# Exploring a minibinder's interface with a DUF4262 protein

The target is a DUF4262 domain-containing protein from Gammaproteobacteria: MSDVMGKVEDDIKKHGWHVLSVFSKDAPSFSYSIGFTETLDHPEIIMSGLDTSLMHSLINDIGQLIRNGQRFTNNQLSEEVIKGYPVKFSKISELNKEEYLRAAVSIYSIEKFDALQCIWPDKEGKFQEESNTAQEVLS

The starting design is a 64-residue minibinder: MLYVREEDDGTIVVEDEDGNPLVRARLDGDEEVFEIPSDSDDDVEWQALLKAHVALRRIRRARQ

A model of the two together, with the target as the first chain:
Amino acid sequence: MSDVMGKVEDDIKKHGWHVLSVFSKDAPSFSYSIGFTETLDHPEIIMSGLDTSLMHSLINDIGQLIRNGQRFTNNQLSEEVIKGYPVKFSKISELNKEEYLRAAVSIYSIEKFDALQCIWPDKEGKFQEESNTAQEVLS
Amino acid sequence: MLYVREEDDGTIVVEDEDGNPLVRARLDGDEEVFEIPSDSDDDVEWQALLKAHVALRRIRRARQ
Repeated sequence: MSDVMGKVEDDIKKHGWHVLSVFSKDAPSFSYSIGFTETLDHPEIIMSGLDTSLMHSLINDIGQLIRNGQRFTNNQLSEEVIKGYPVKFSKISELNKEEYLRAAVSIYSIEKFDALQCIWPDKEGKFQEESNTAQEVLS
Repeated sequence: MLYVREEDDGTIVVEDEDGNPLVRARLDGDEEVFEIPSDSDDDVEWQALLKAHVALRRIRRARQ
């Protein structure tokens, strides 16, 4: 077992989940949770296109909201993650779970968890159809 | 690169690499108050605002 997977498992045991950040030269960086499924009975969360430390903080904030009783589902808007600005949650396909959430697939098997993308808006509160943000919206 | 600092009164300041303030944020009771210069670059301003939101949430939790 690699040191990365051991650290992930330790973080889940100690803190309830781990947030993994992935840098890419040809695409926006992304970050995702590992352990929401196990600890919170909730889909994992992935974000793209912001600074990785910021996405890490936002995913931790989402985890705390879920721990405190919030639930997020496909196509849901919420202003609880960024007060005053809606984020949108969108279900991730099985293909994109395997392509992007590789460590979660390794730990849980692809069929044992769901994932949602937290899609953030531009400064005017508009999403990809009406805006050009740097994030990669998955399907 | 954006830097987040906290003043003695709990005000959050998000600054650019040159030390210019981009966002100031504080709690006024239960209300979150943000001050943003009008001449900031939109992309830099947006990420600075998001960092300020995260920082204020931490302060709110610490007061509970």

The site combines a target helix, carrying Leu54, Ser57, Leu58 and Asp61, with loops carrying Leu50, Asp51, Ile82, Tyr85, Pro121 and Lys123. The binder lays a helix across it. Binder Trp46, Leu49, Leu50 and Val54 meet largely nonpolar groups, while binder Asp42, Glu45, Lys51 and Arg57 form salt bridges.

All structures and binding effects described here are computed predictions, not measurements. Each variant is made from, and compared with, the best design so far, called the incumbent.

## 1. What do W46E and K51N do together?

Predicted affinity falls. In the incumbent, binder Trp46 rests against target Tyr85, Pro121, Asp122 and Lys123 and hydrogen-bonds to the Pro121 backbone, while binder Lys51 pairs with target Asp51. The variant cannot be placed reliably, so its contacts are unknown. Losing either the broad aromatic ring or the positive charge could be responsible.

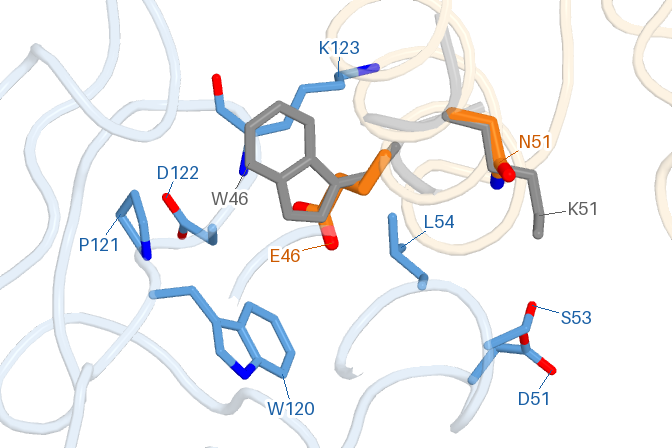
W46E and K51N laid onto the incumbent's pose, with old side chains gray, new ones orange and target residues, including Asp51 and Pro121, blue. Here and below, any dashes link polar atoms that lie close in one sampled model; some don't hold up in repeat predictions, and the text doesn't count them.

## 2. How does the binder respond to W46Y, Q47F and K51L?

The combination is computed to be unfavorable. Binder Gln47 normally touches target Leu50 and hydrogen-bonds to the backbone of target Asp51, which a phenylalanine side chain cannot do. Leucine gives up the salt bridge at position 51, and tyrosine offers less surface than tryptophan. No dependable complex emerges to show which loss matters.

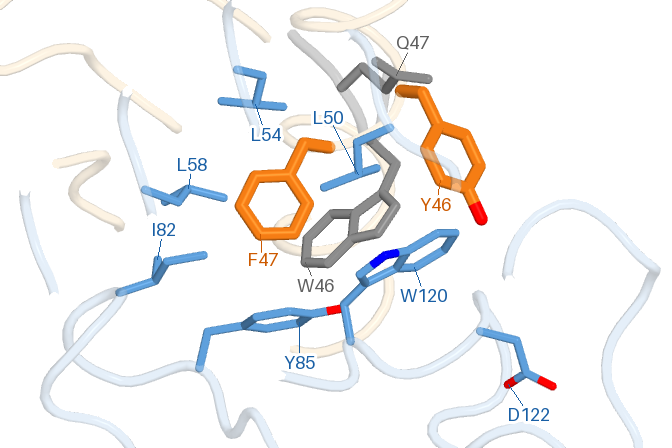
W46Y and Q47F near target Leu50, Leu54, Tyr85 and Trp120.

## 3. What comes of E45A, W46F and K51L?

These replacements lower predicted affinity and leave the binding geometry uncertain. They remove the binder charges that pair with target Lys123 and Asp51. Phenylalanine keeps position 46 aromatic but lacks tryptophan's size and hydrogen-bond donor, a possible cost that cannot be separated from the other two.

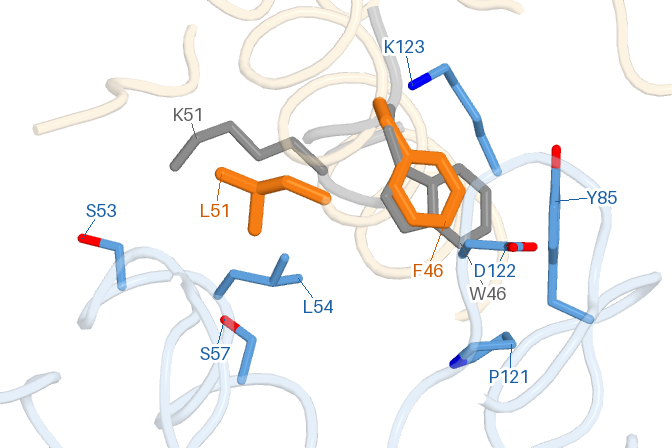
W46F and K51L with target Leu54, Tyr85, Pro121 and Lys123.

## 4. How do D42I, R58K and R61F fare?

Predicted affinity drops. Binder Asp42 forms a salt bridge with target Lys123 in the incumbent, while binder Arg58 grazes target Ser57 and binder Arg61 leans on target Gln64. Trading charges for greasy side chains may suit these peripheral positions poorly, though there is no trustworthy structure to check.

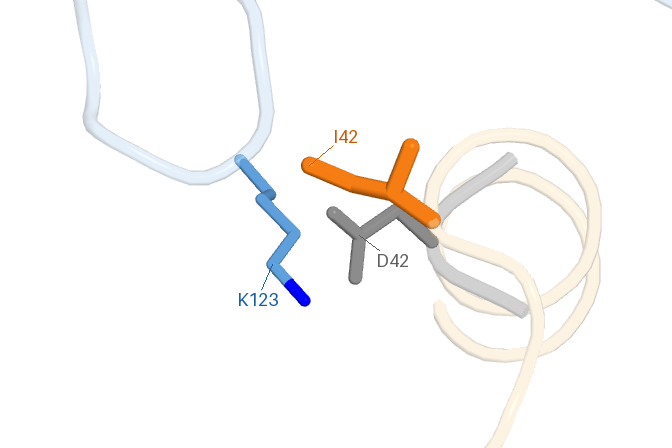
D42I beside target Lys123.

## 5. What happens with E45R, Q47R and L50I?

This set is computed to be unfavorable, and its placement is unresolved. Arginine at binder position 45 turns a partner of target Lys123 into a like charge. Another arginine displaces hydrogen-bonding Gln47, and isoleucine reshapes the side chain facing target Leu50, Leu54 and Ile82. Repulsion and poor fit are both plausible causes.

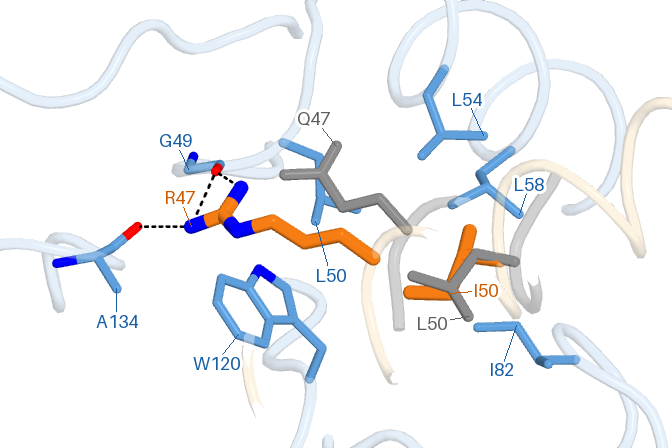
L50I and Q47R among target Leu50, Leu54, Leu58 and Ile82.

## 6. What is the effect of D42E with R61F?

Predicted affinity is essentially unchanged, and the incumbent stays. Neither new side chain holds a lasting contact, so the links from these positions to target Lys123 and Gln64 appear dispensable. Since R61F is tolerated here, the fall in variant 4 more likely involves D42I or R58K.

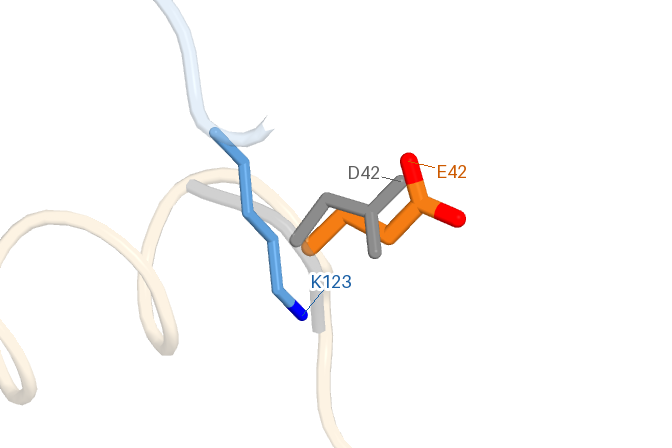
D42E beside target Lys123.

## 7. What does L50Y do alone?

It lowers predicted affinity. Binder Leu50 sits against target Leu50, Leu54 and Ile82, a patch made of hydrocarbon side chains. Tyrosine brings a larger, rigid ring and a polar hydroxyl. The variant has no convincing bound arrangement, but crowding is a reasonable inference.

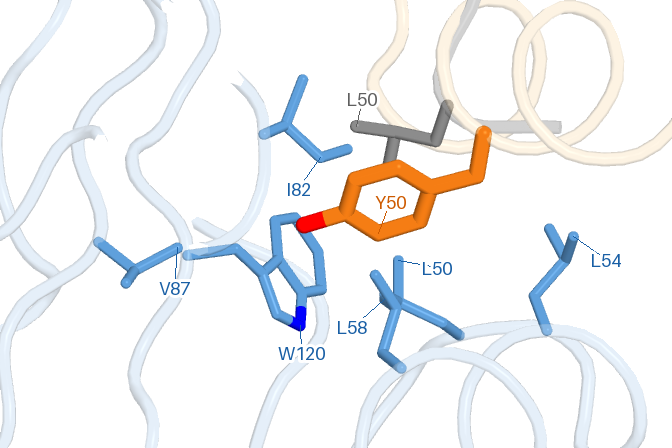
L50Y surrounded by target Leu50, Leu54, Leu58 and Ile82.

## 8. What does W46N do alone?

The replacement is computed to be unfavorable. Although the new contacts cannot be established, asparagine is too small to cover the surface that tryptophan spans from target Tyr85 to Pro121. This isolates binder Trp46 as important and suggests that its loss also contributes in the first three variants.

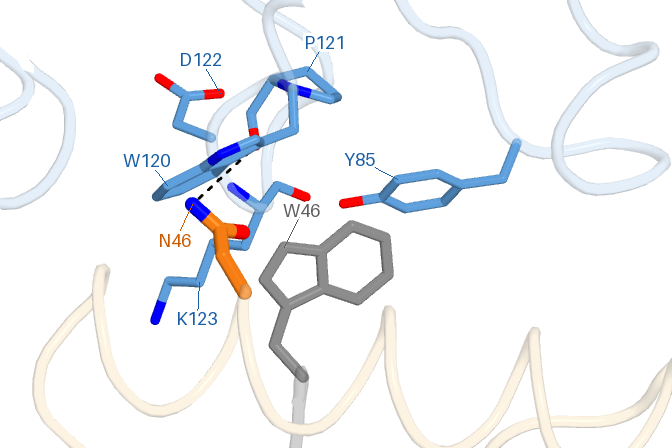
W46N near target Tyr85, Trp120 and Pro121.

## 9. Where do L50I and V54A lead?

Predicted affinity falls, with no reliable model of the complex. Binder Val54 ordinarily contacts target Ser57 and Leu58, and alanine offers them less surface. Isoleucine at binder position 50 branches closer to the backbone than leucine, which may fit the helix or the target less well. Either replacement could carry the cost.

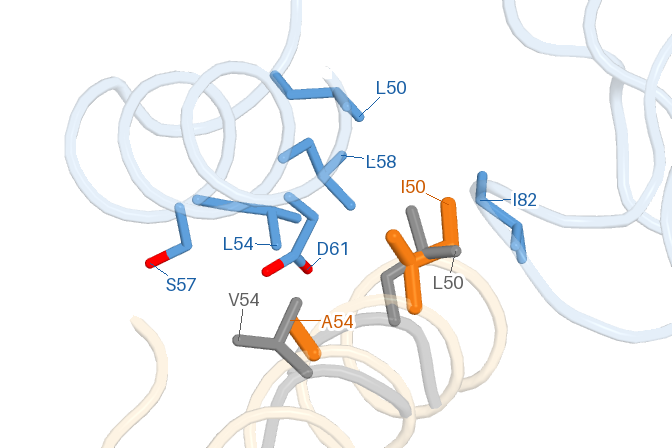
L50I and V54A facing target Leu54, Ser57, Leu58 and Ile82.

## 10. What about E32L, L50A and R61K?

Predicted affinity rises, and this variant becomes the incumbent. Binder Ala50 keeps only the contact with target Leu54, and the binder shifts. Its Trp46 gains target Leu58, Ile82 and Val87 while giving up Tyr85 and the hydrogen bond to Pro121. The salt bridge from binder Asp42 to target Lys123 also goes.

Binder Leu32 and Lys61 make no stable contacts, where their predecessors brush target Lys83 and touch Gln64, respectively. The small alanine may let tryptophan settle into a more hydrophobic spot, but no variant tests it alone.

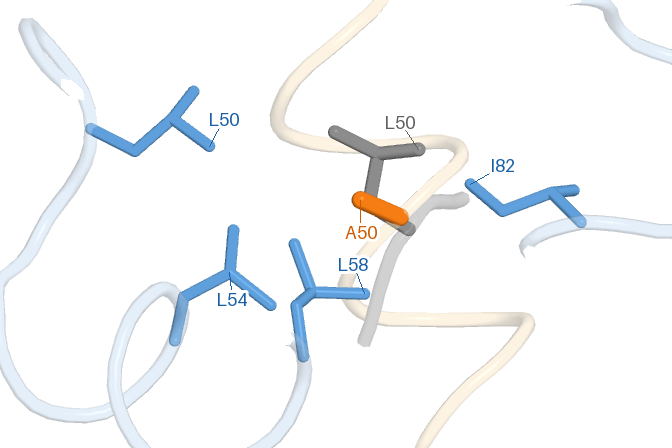
L50A with target Leu50, Leu54, Leu58 and Ile82.

## 11. How do L49F and V54E affect the design?

Predicted affinity falls sharply. In the incumbent, binder Leu49 lies against target Tyr85, and binder Val54 against target Leu54 and Ser57. The variant's position is uncertain, but glutamate could put a charge beside nonpolar surface and near target Asp61, while phenylalanine could crowd Tyr85.

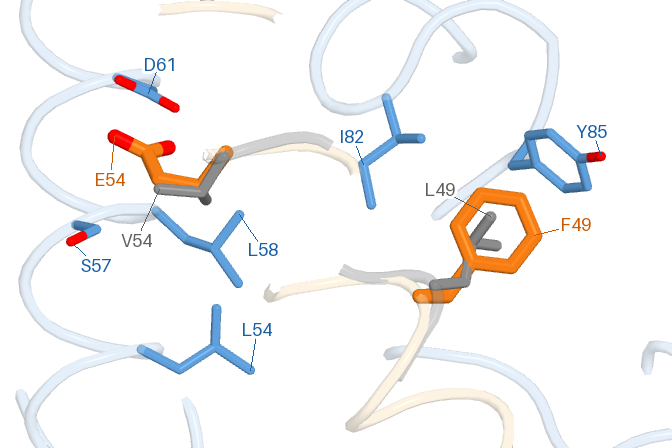
V54E and L49F laid onto the incumbent's pose, near target Leu54, Ser57, Asp61 and Tyr85.

## 12. What follows from S38D and V54H?

The pair is computed to be unfavorable. Binder His54 retains valine's contacts with target Leu54 and Ser57 and adds a hydrogen bond to Ser57. Binder Phe34 gains target Ile82, binder Lys51 loses its packing against target Leu54, and position 38 has no regular partner before or after. These contacts do not readily explain the decline.

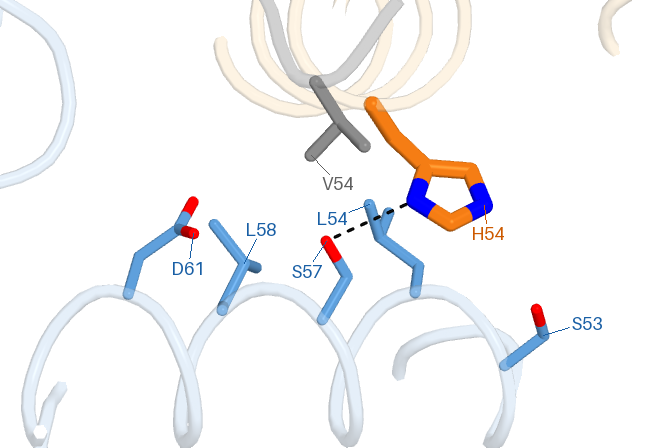
V54H beside target Leu54, Ser57 and Leu58.

## 13. How do D43L, L49M and A50M play out?

They bring a large fall in predicted affinity, and the complex cannot be modelled with confidence. In the incumbent, binder Asp43 has no settled contact, Leu49 meets target Tyr85 and Ala50 meets target Leu54. A long methionine at position 50 may undo the fit that alanine allows, although the other replacements could contribute.

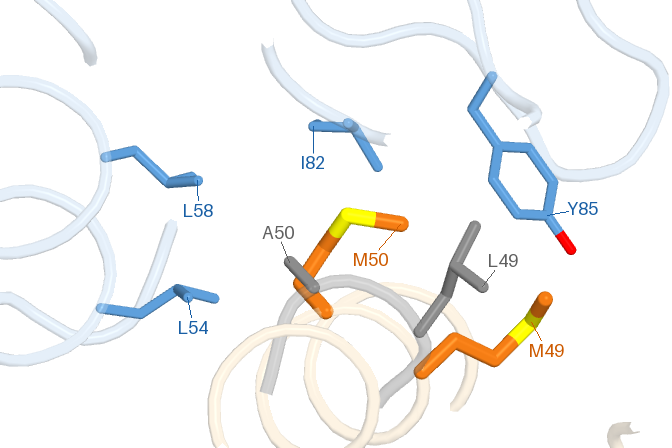
A50M and L49M near target Leu54, Leu58, Ile82 and Tyr85.

## 14. What does L32D change?

This replacement is computed to be favorable and is carried into the new incumbent. Neither leucine nor aspartate at this binder strand position touches the target consistently, so contacts do not explain the gain. Aspartate might suit solvent exposure better, or feel a distant attraction to target Lys83.

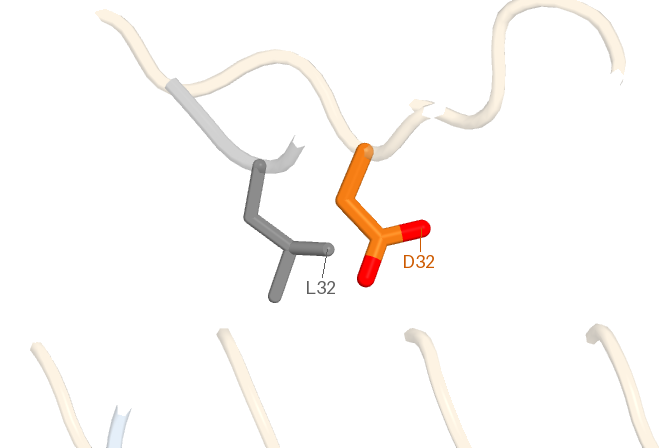
L32D, with no target residue close enough to be drawn.

## 15. What does V54H do alone?

Predicted affinity drops steeply. Binder Val54 reaches target Leu54, Ser57 and Leu58 in this incumbent, and histidine misses Leu58. Farther along the helix, binder Trp46 loses target Leu50, and binder Gln47 loses both target Leu54 and its hydrogen bond to the Asp51 backbone. The bulkier, more polar ring seems to unseat the helix, and it may also account for variant 12.

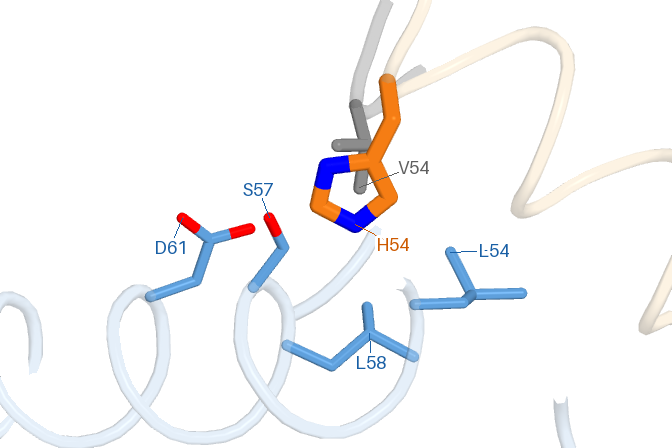
V54H with target Leu54, Ser57, Leu58 and Asp61.

## 16. What results from K51F and H53S?

Predicted affinity rises, and both replacements are kept. Binder Phe51 trades lysine's salt bridge for packing against target Asp51 and still touches target Leu54. Binder Ser53 preserves histidine's contact with target Ile82.

Elsewhere, binder Asp32 reaches target Lys83, binder Ala50 gains target Leu58, and binder Arg57 hydrogen-bonds to the backbone of target Glu80, though binder Val54 loses target Leu54. Aromatic cover at position 51 and less bulk at 53 may seat the helix better, but their separate shares are unknown.

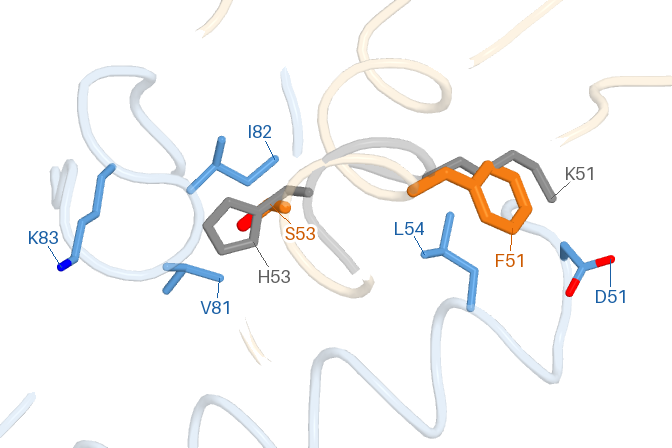
K51F and H53S near target Asp51, Leu54, Ile82 and Lys83.

## The final design

Variant 16 is the best overall, with predicted affinity far above the start: MLYVREEDDGTIVVEDEDGNPLVRARLDGDEDVFEIPSDSDDDVEWQALAFASVALRRIRKARQ

It differs from the starting design by E32D, L50A, K51F, H53S and R61K.

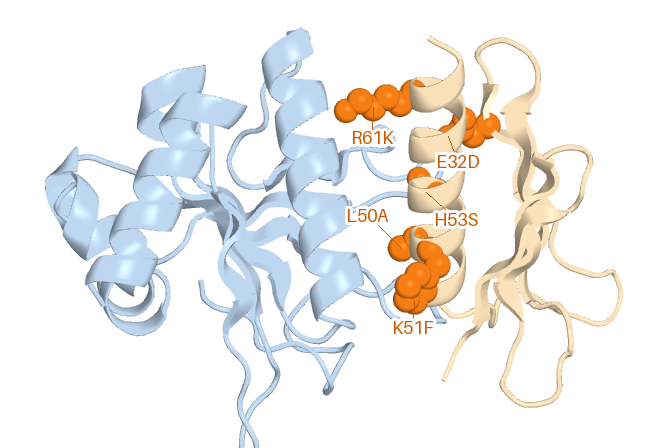
The whole final complex, with the target pale blue, the binder pale orange and side chains that differ from the start as orange spheres.

## What this target wants from a binder

The predictions favor a helix with a large hydrophobic anchor and compact residues on the following turns. Binder Trp46 is that anchor, ending up among target Leu50, Leu58, Ile82, Val87, Trp120 and Pro121. Binder Ala50 and Val54 lie against the target helix, although alanine's benefit is seen only alongside other replacements.

Around this core, the favored design covers target Tyr85 with binder Phe34 and Leu49, and combines aromatic Phe51 with small Ser53. Polar binder side chains engage the target backbone, Gln47 at Asp51 and Arg57 at Glu80 and Val81. At binder position 32, aspartate is preferred over leucine. The starting salt bridges from binder positions 42 and 51 appear expendable.

The predictions argue against replacing Trp46, putting a bulky side chain at binder position 50, or placing histidine, and possibly glutamate, at binder position 54. A close nonpolar fit at these three positions appears to matter more than an extra polar contact.